# Fitting a minibinder to a bacterial integrase catalytic domain

The starting design is a 66-residue minibinder that rests three strands and a helix against its target, a bacterial protein containing an integrase catalytic domain. All the structures and effects described here are computed, not measured.

Target sequence: MKDHDLIASPAYIVVKAADEFKDKTTAPNQLWQTDFTYLKVIGWGWFYLSTILDDFSRYIIAWKLCTTMKVGDVTETLDLALQASGLDHARVVHRPRLLSDNGPSYISADLAEWLDKRNMGHVRGAPCHPQTQGKIERWHQTLKNRILLENYYLPGDLEAKIHGFVDHYNHRRYHESLSNLAPADVYFGRAQTILLERERIKRATIQNRRLQHQLNAA

Starting design: MDVEVTAYRLKPPDRDEPLTVFNITLSDEDDTLVVTANSDYIDLVVRDLNERFGVDVSEAVKLAAD

A model of the two together, with the target as the first chain:
Amino acid sequence: MKDHDLIASPAYIVVKAADEFKDKTTAPNQLWQTDFTYLKVIGWGWFYLSTILDDFSRYIIAWKLCTTMKVGDVTETLDLALQASGLDHARVVHRPRLLSDNGPSYISADLAEWLDKRNMGHVRGAPCHPQTQGKIERWHQTLKNRILLENYYLPGDLEAKIHGFVDHYNHRRYHESLSNLAPADVYFGRAQTILLERERIKRATIQNRRLQHQLNAA
Amino acid sequence: MDVEVTAYRLKPPDRDEPLTVFNITLSDEDDTLVVTANSDYIDLVVRDLNERFGVDVSEAVKLAAD
């Protein structure tokens, strides 16, 4: 039996007890995904884009265009992310876990020590486990579909295009999986307000239509 | 019903001052409800939770803001 008057509000996320045994995020800064992708600059060679993506909001917290894929490139990108998120200066009880694949930079003992000193856990993908980097892989595809419509001959030009794309992606790209909100809406904690206002406007519009129908039928 | 509130400060690029973001978790045996709201809008969310669920999280929000 459908109950059209009791359609659940999209304003709140409910996680059922069975879903709590899956490694799902429920808030920003619980889990950060990281990976490299490569981009060519004609005449200069390959550059490697290191990205920190917030799993819950899909917000791109930080990125760095690198000439290598060394541990230092990973930790520098993470330092940028800690600064941008405000987690480098606070006495934070809970810091995000890092999700990566098993690439050489990510299995390094140096990275493990770096994360441990900062109270950050590390989740690496396993062949037989549901932990996946699907969101950061989709981010790379979305970036490349836009950025690689042209060639780049200077690293600065590529970096400027990435900057513009990240800004647009974070603030003006709406995702169906985020109830048609932008990643920044979720990450900066305004999503609930927007959804509640949408619900209020929808209810008022329905009431107006019902009143007008009643008046016109008279 | 168990209430947990955490907070963190963000440095949005379009803002001169840090923004406090609250993560509110309401849970019972069966379900967990999660809400994220920043300091500009937290009072609206606190009021809505009270109206919908009869839960007053205002003290937990004040404690997390410290």

The binder's third strand and the loop before it run alongside the target, forming backbone hydrogen bonds from D30, T32 and V34 to target A17, V15 and I13. Binder L33, V35, L49, R52 and F53 gather around target Y12, to which D48 hydrogen-bonds. A second patch, binder L10, P12 and V21, covers target F188, while the binder's helix lies along target T193 and L196.

Each round makes replacements in the binder and compares the result with the running best, initially the starting design.

## Round 1: D31->G

D31, on the third strand, lies against target V14. With D31->G, predicted affinity is about the same, and the starting design stays. Glycine only grazes target L6 and V15 through A17, suggesting that the aspartate side chain contributes little.

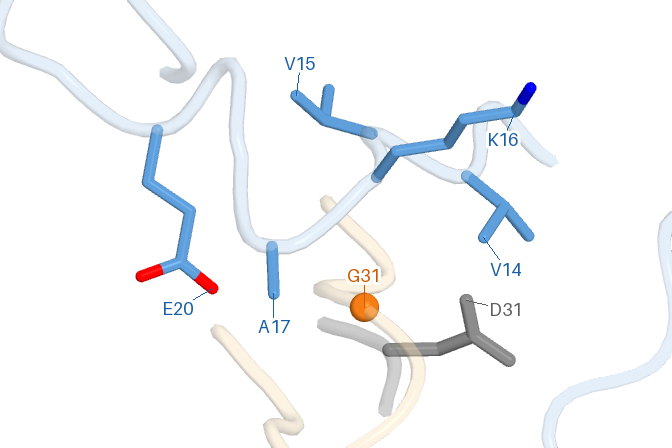
D31->G beside target V14, V15, K16 and A17, with the old side chain gray, the new one orange and target residues blue. In every panel, a dashed line is a polar contact in that particular model; the text follows the consensus of the predictions, so the two can differ.

## Round 2: L33->G and L44->V

L33 on the third strand touches target Y12, and L44 on the helix touches target L196. After L33->G and L44->V, predicted binding is weaker, and the pair is discarded. The binder cannot be placed reliably. Both replacements remove hydrophobic surface, and glycine can also loosen a strand, but either could be responsible.

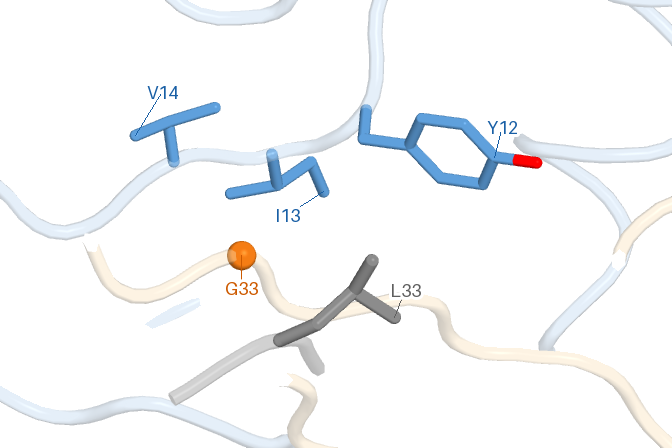
L33->G with target Y12, I13 and V14.

## Round 3: R52->F

The helix residue R52 rests against target Y12 and forms a salt bridge with target E199, though it also approaches the like charge of target R203. R52->F is predicted to impair binding and is rejected. No dependable bound arrangement emerges. A rigid, nonpolar ring may fit poorly at this charged edge, where a flexible polar chain can adjust.

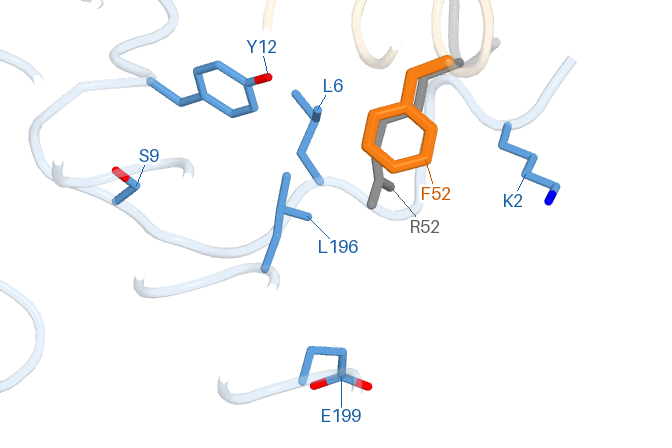
R52->F near target Y12, L196 and E199.

## Round 4: P12->A

P12, in a binder loop, sits against target F188. With P12->A the modelled interface improves, giving a new running best. Alanine itself scarcely reaches F188, but binder L19 now meets that ring. The gain may come from the surrounding patch settling differently, rather than from any contact alanine makes.

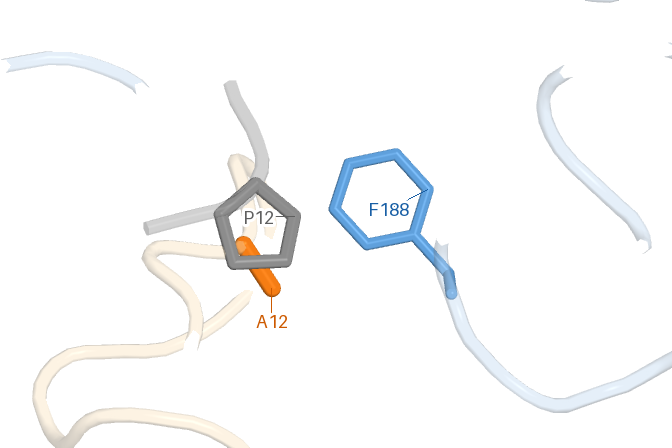
P12->A beside target F188.

## Round 5: Y41->D

Y41, on the helix, leans on target T193. Predicted affinity rises with Y41->D, and the replacement is carried forward. Aspartate keeps the contact and adds a hydrogen bond to T193. A short acceptor plausibly suits the threonine's hydroxyl better than a large ring does.

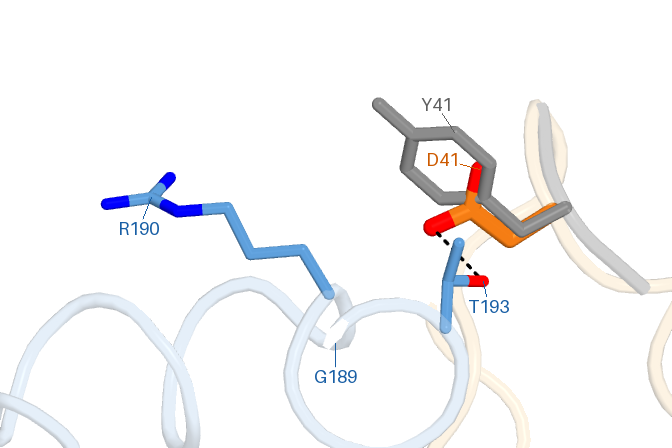
Y41->D with target G189, R190 and T193.

## Round 6: A37->V and R52->Q

A37, on the third strand, just brushes target G189, while R52 still contacts target Y12 and E199. Together, A37->V and R52->Q leave predicted binding essentially unchanged and are not kept.

Valine remains marginal, and glutamine holds no consistent target contact. Elsewhere, binder D31 gains contact with target L6, and binder V34 trades target F56 for I13. The salt bridge appears dispensable here, so its loss alone probably does not explain round 3.

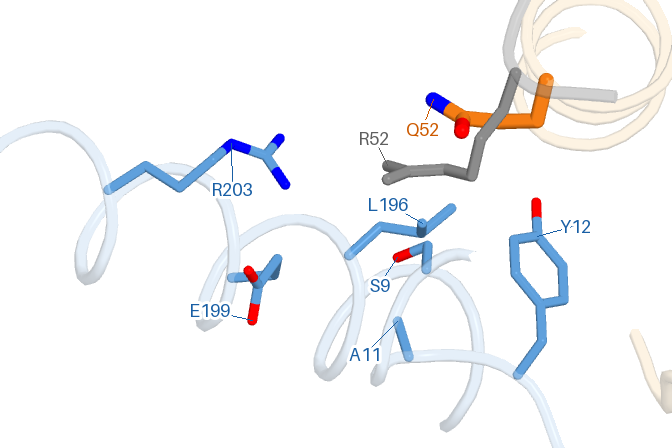
R52->Q near target Y12, E199 and R203.

## Round 7: D31->E

In the running best, D31 touches target V14 and forms a salt bridge with target K16. D31->E makes no appreciable difference to predicted affinity, so aspartate stays. Glutamate lies against both residues without the salt bridge. Since glycine was also tolerated, this position seems undemanding.

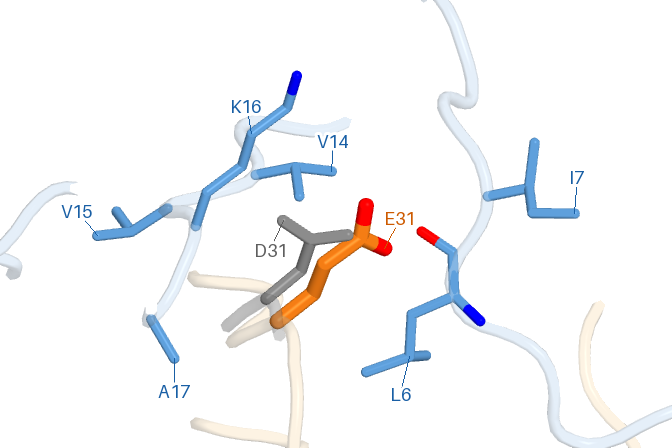
D31->E near target V14 and K16.

## Round 8: L33->R and T36->H

On the third strand, L33 contacts target L6 and Y12, and T36 skims a pocket that includes target P28, F56 and V186. With L33->R and T36->H, the modelled interface deteriorates, and both are dropped.

Histidine fits against target P28 and F56, but arginine finds no stable partner, and binder V34 loses target V15 and F56. New contacts from binder Y8 to target A27, and from binder K11 to target A84 and S85, do not compensate. Losing leucine beside target Y12 is a likely cost, although histidine may share the blame.

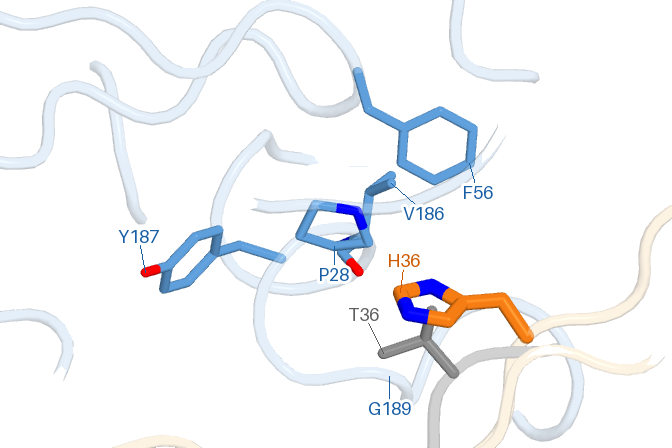
T36->H with target P28, F56 and V186.

## Round 9: L10->M

L10, on the first strand, nestles against target S85, Y187 and F188. Predicted binding holds steady with L10->M, and the running best stands. Methionine keeps both aromatic contacts but loses S85, while binder A12 closes on target F188. Another flexible hydrophobic chain of similar size apparently serves about as well.

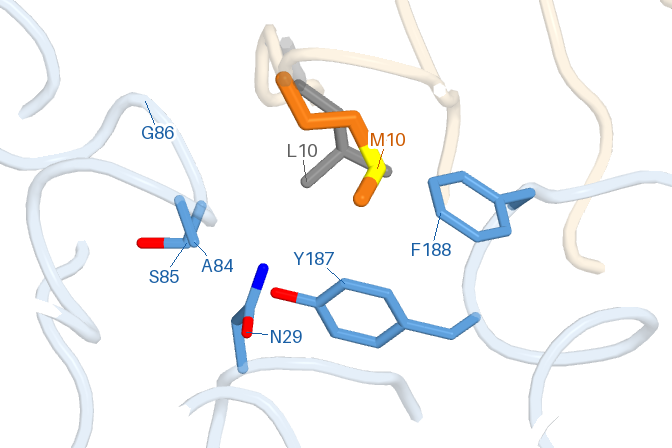
L10->M near target S85, Y187 and F188.

## Round 10: T32->I, T36->Q and R52->Y

The replacements are T32->I, T36->Q and R52->Y. T32 bonds through its backbone to target V15, T36 lightly touches the pocket by target P28, and R52 contacts target Y12 and E199. Predicted affinity falls sharply, and the set is rejected.

The bound position becomes uncertain, so contacts cannot identify the cause. An aromatic ring at binder position 52 is a suspect, given round 3, but the strand replacements may also matter.

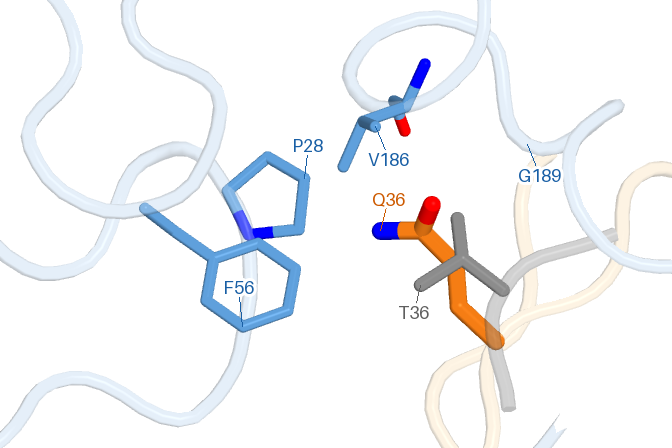
T36->Q with target P28, F56, V186 and G189.

## Round 11: L10->Y, L19->Y and L44->D

L10 meets target S85, Y187 and F188. L19, on the second strand, now only grazes target F188, as L44 does target L196. With L10->Y, L19->Y and L44->D, predicted binding is much weaker, and none is retained.

No trustworthy placement is found. The tyrosines could crowd target F188, and aspartate could put a charge in hydrophobic surroundings, but these effects cannot be separated.

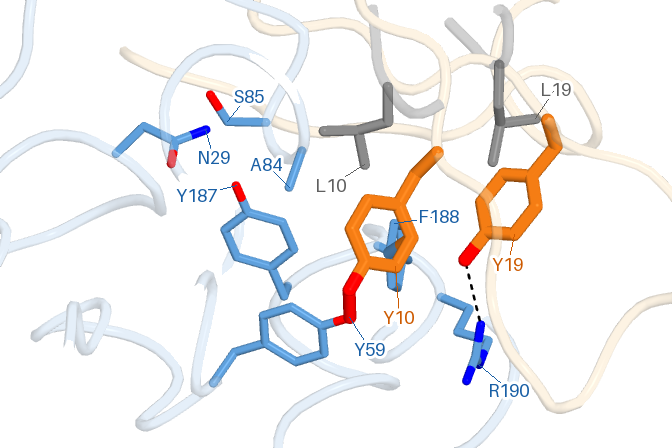
L10->Y and L19->Y near target S85, Y187 and F188.

## Round 12: T6->I

T6, on the first strand, has no lasting contact with the target. T6->I is predicted to improve binding and joins the running best.

Isoleucine makes no persistent contact either. Binder A12 gains target F188 and binder D31 gains target L6, while binder Y8 loses target P28, and binder V34 loses target V15 and its backbone bond to target I13. These shifts do not clearly explain the result. Isoleucine favors strands and may steady the binder's sheet.

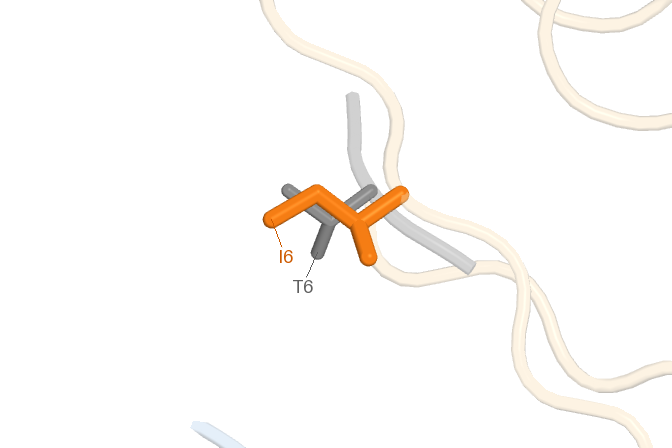
T6->I, with no target residue close enough to be drawn.

## Round 13: R9->K, L10->T and V45->I

R9, on the first strand, brushes target S85 and G86. L10 contacts target S85, Y187 and F188, and the helix residue V45 touches target Q192. With R9->K, L10->T and V45->I, predicted affinity rises, and all three are carried forward.

Lysine stays peripheral and isoleucine keeps target Q192, while binder D31 loses target L6. Threonine gives up target Y187 but retains S85 and F188, adding a hydrogen bond to the S85 backbone. That bond is a plausible contributor, though no replacement is tested alone.

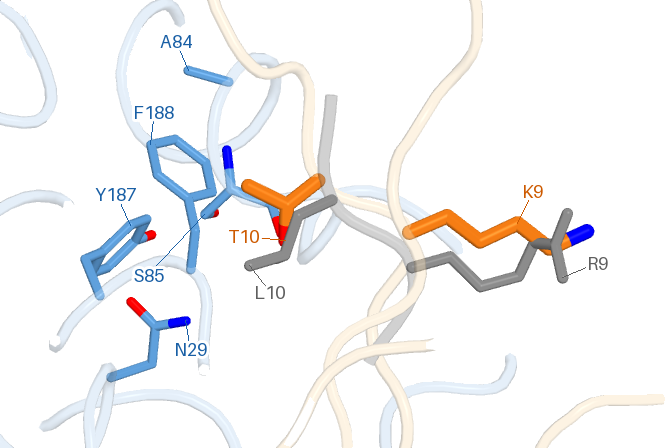
L10->T and R9->K near target A84, S85 and F188.

## Round 14: L33->I

L33 now lies against target Y12 and V14. The modelled interface is comparable after L33->I, so leucine remains. Isoleucine keeps target Y12 but loses V14, and binder V34 recovers its backbone bond to target I13. Either branched hydrophobic side chain seems adequate here.

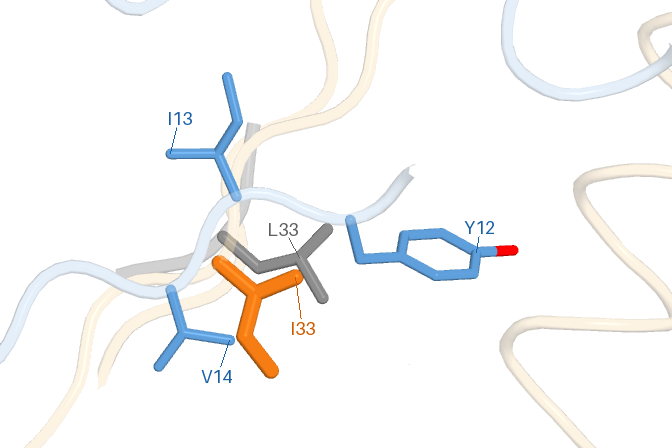
L33->I with target Y12, I13 and V14.

## Round 15: A12->P and L19->I

A12 in the loop and L19 on the second strand both contact target F188. A12->P, which restores the original proline, is combined with L19->I. Predicted binding is stronger, and both are kept.

Both new residues touch target F188. Binder T10 gains a hydrogen bond to the target A84 backbone but no longer presses against S85. Binder K11 loses its backbone bond to target A84, and binder V21 leaves target F188. Set beside round 4, this suggests that proline's value depends on its neighbors, although isoleucine could account for the gain.

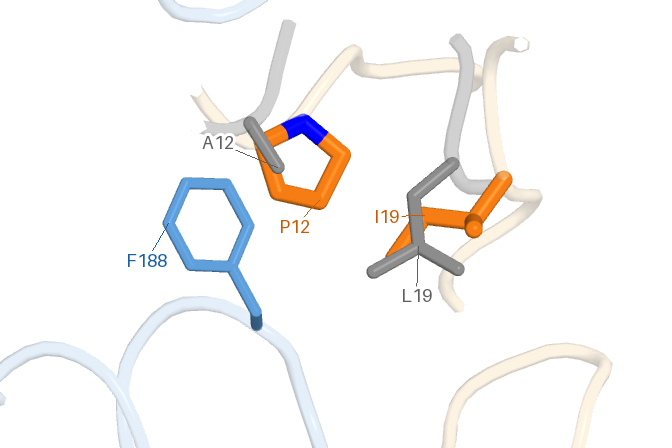
A12->P and L19->I beside target F188.

## The final design

The best design overall comes from round 15. It carries T6->I, R9->K, L10->T, L19->I, Y41->D and V45->I. Its predicted binding is far stronger than the starting design's, and its interface is modelled with confidence.

Final design: MDVEVIAYKTKPPDRDEPITVFNITLSDEDDTLVVTANSDDIDLIVRDLNERFGVDVSEAVKLAAD

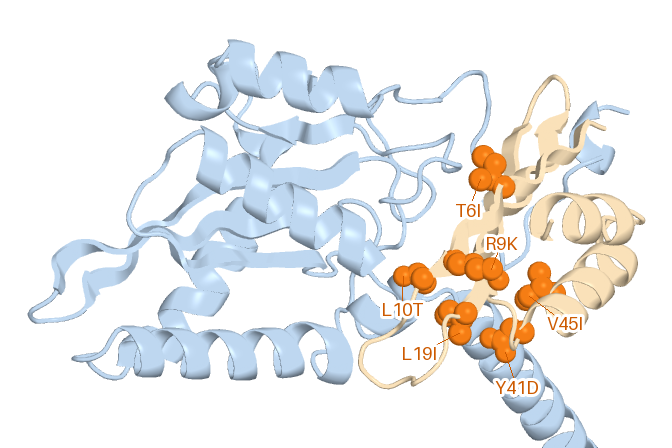
The final complex, with the target pale blue, the binder pale orange and side chains that differ from the start as orange spheres.

## What this target wants from a binder

The predictions favor a binder that pairs its backbone with target V15 and A17, through positions 32 and 30, and anchors N38 to the backbone of target F188 and G189. Around target Y12, they favor leucine or isoleucine at binder position 33. Binder V35, L49 and F53 supply further hydrophobic cover and D48 a hydrogen bond, though these were never varied.

At target F188, the favored arrangement uses compact side chains: binder P12, P13 and I19, with T10 also bonding to the backbone of target A84 and S85. Along the helix, aspartate at binder position 41 suits target T193, and I45 meets target Q192. Isoleucine at position 6 helps for less obvious reasons, and touches target H94 in the final model.

The salt bridges from binder positions 31 and 52 appear optional. The predictions argue against an aromatic ring at 52. More tentatively, because these were tried only in combination, they disfavor glycine or arginine at 33, tyrosines at 10 and 19, larger polar residues at 36, and a smaller or charged residue at 44.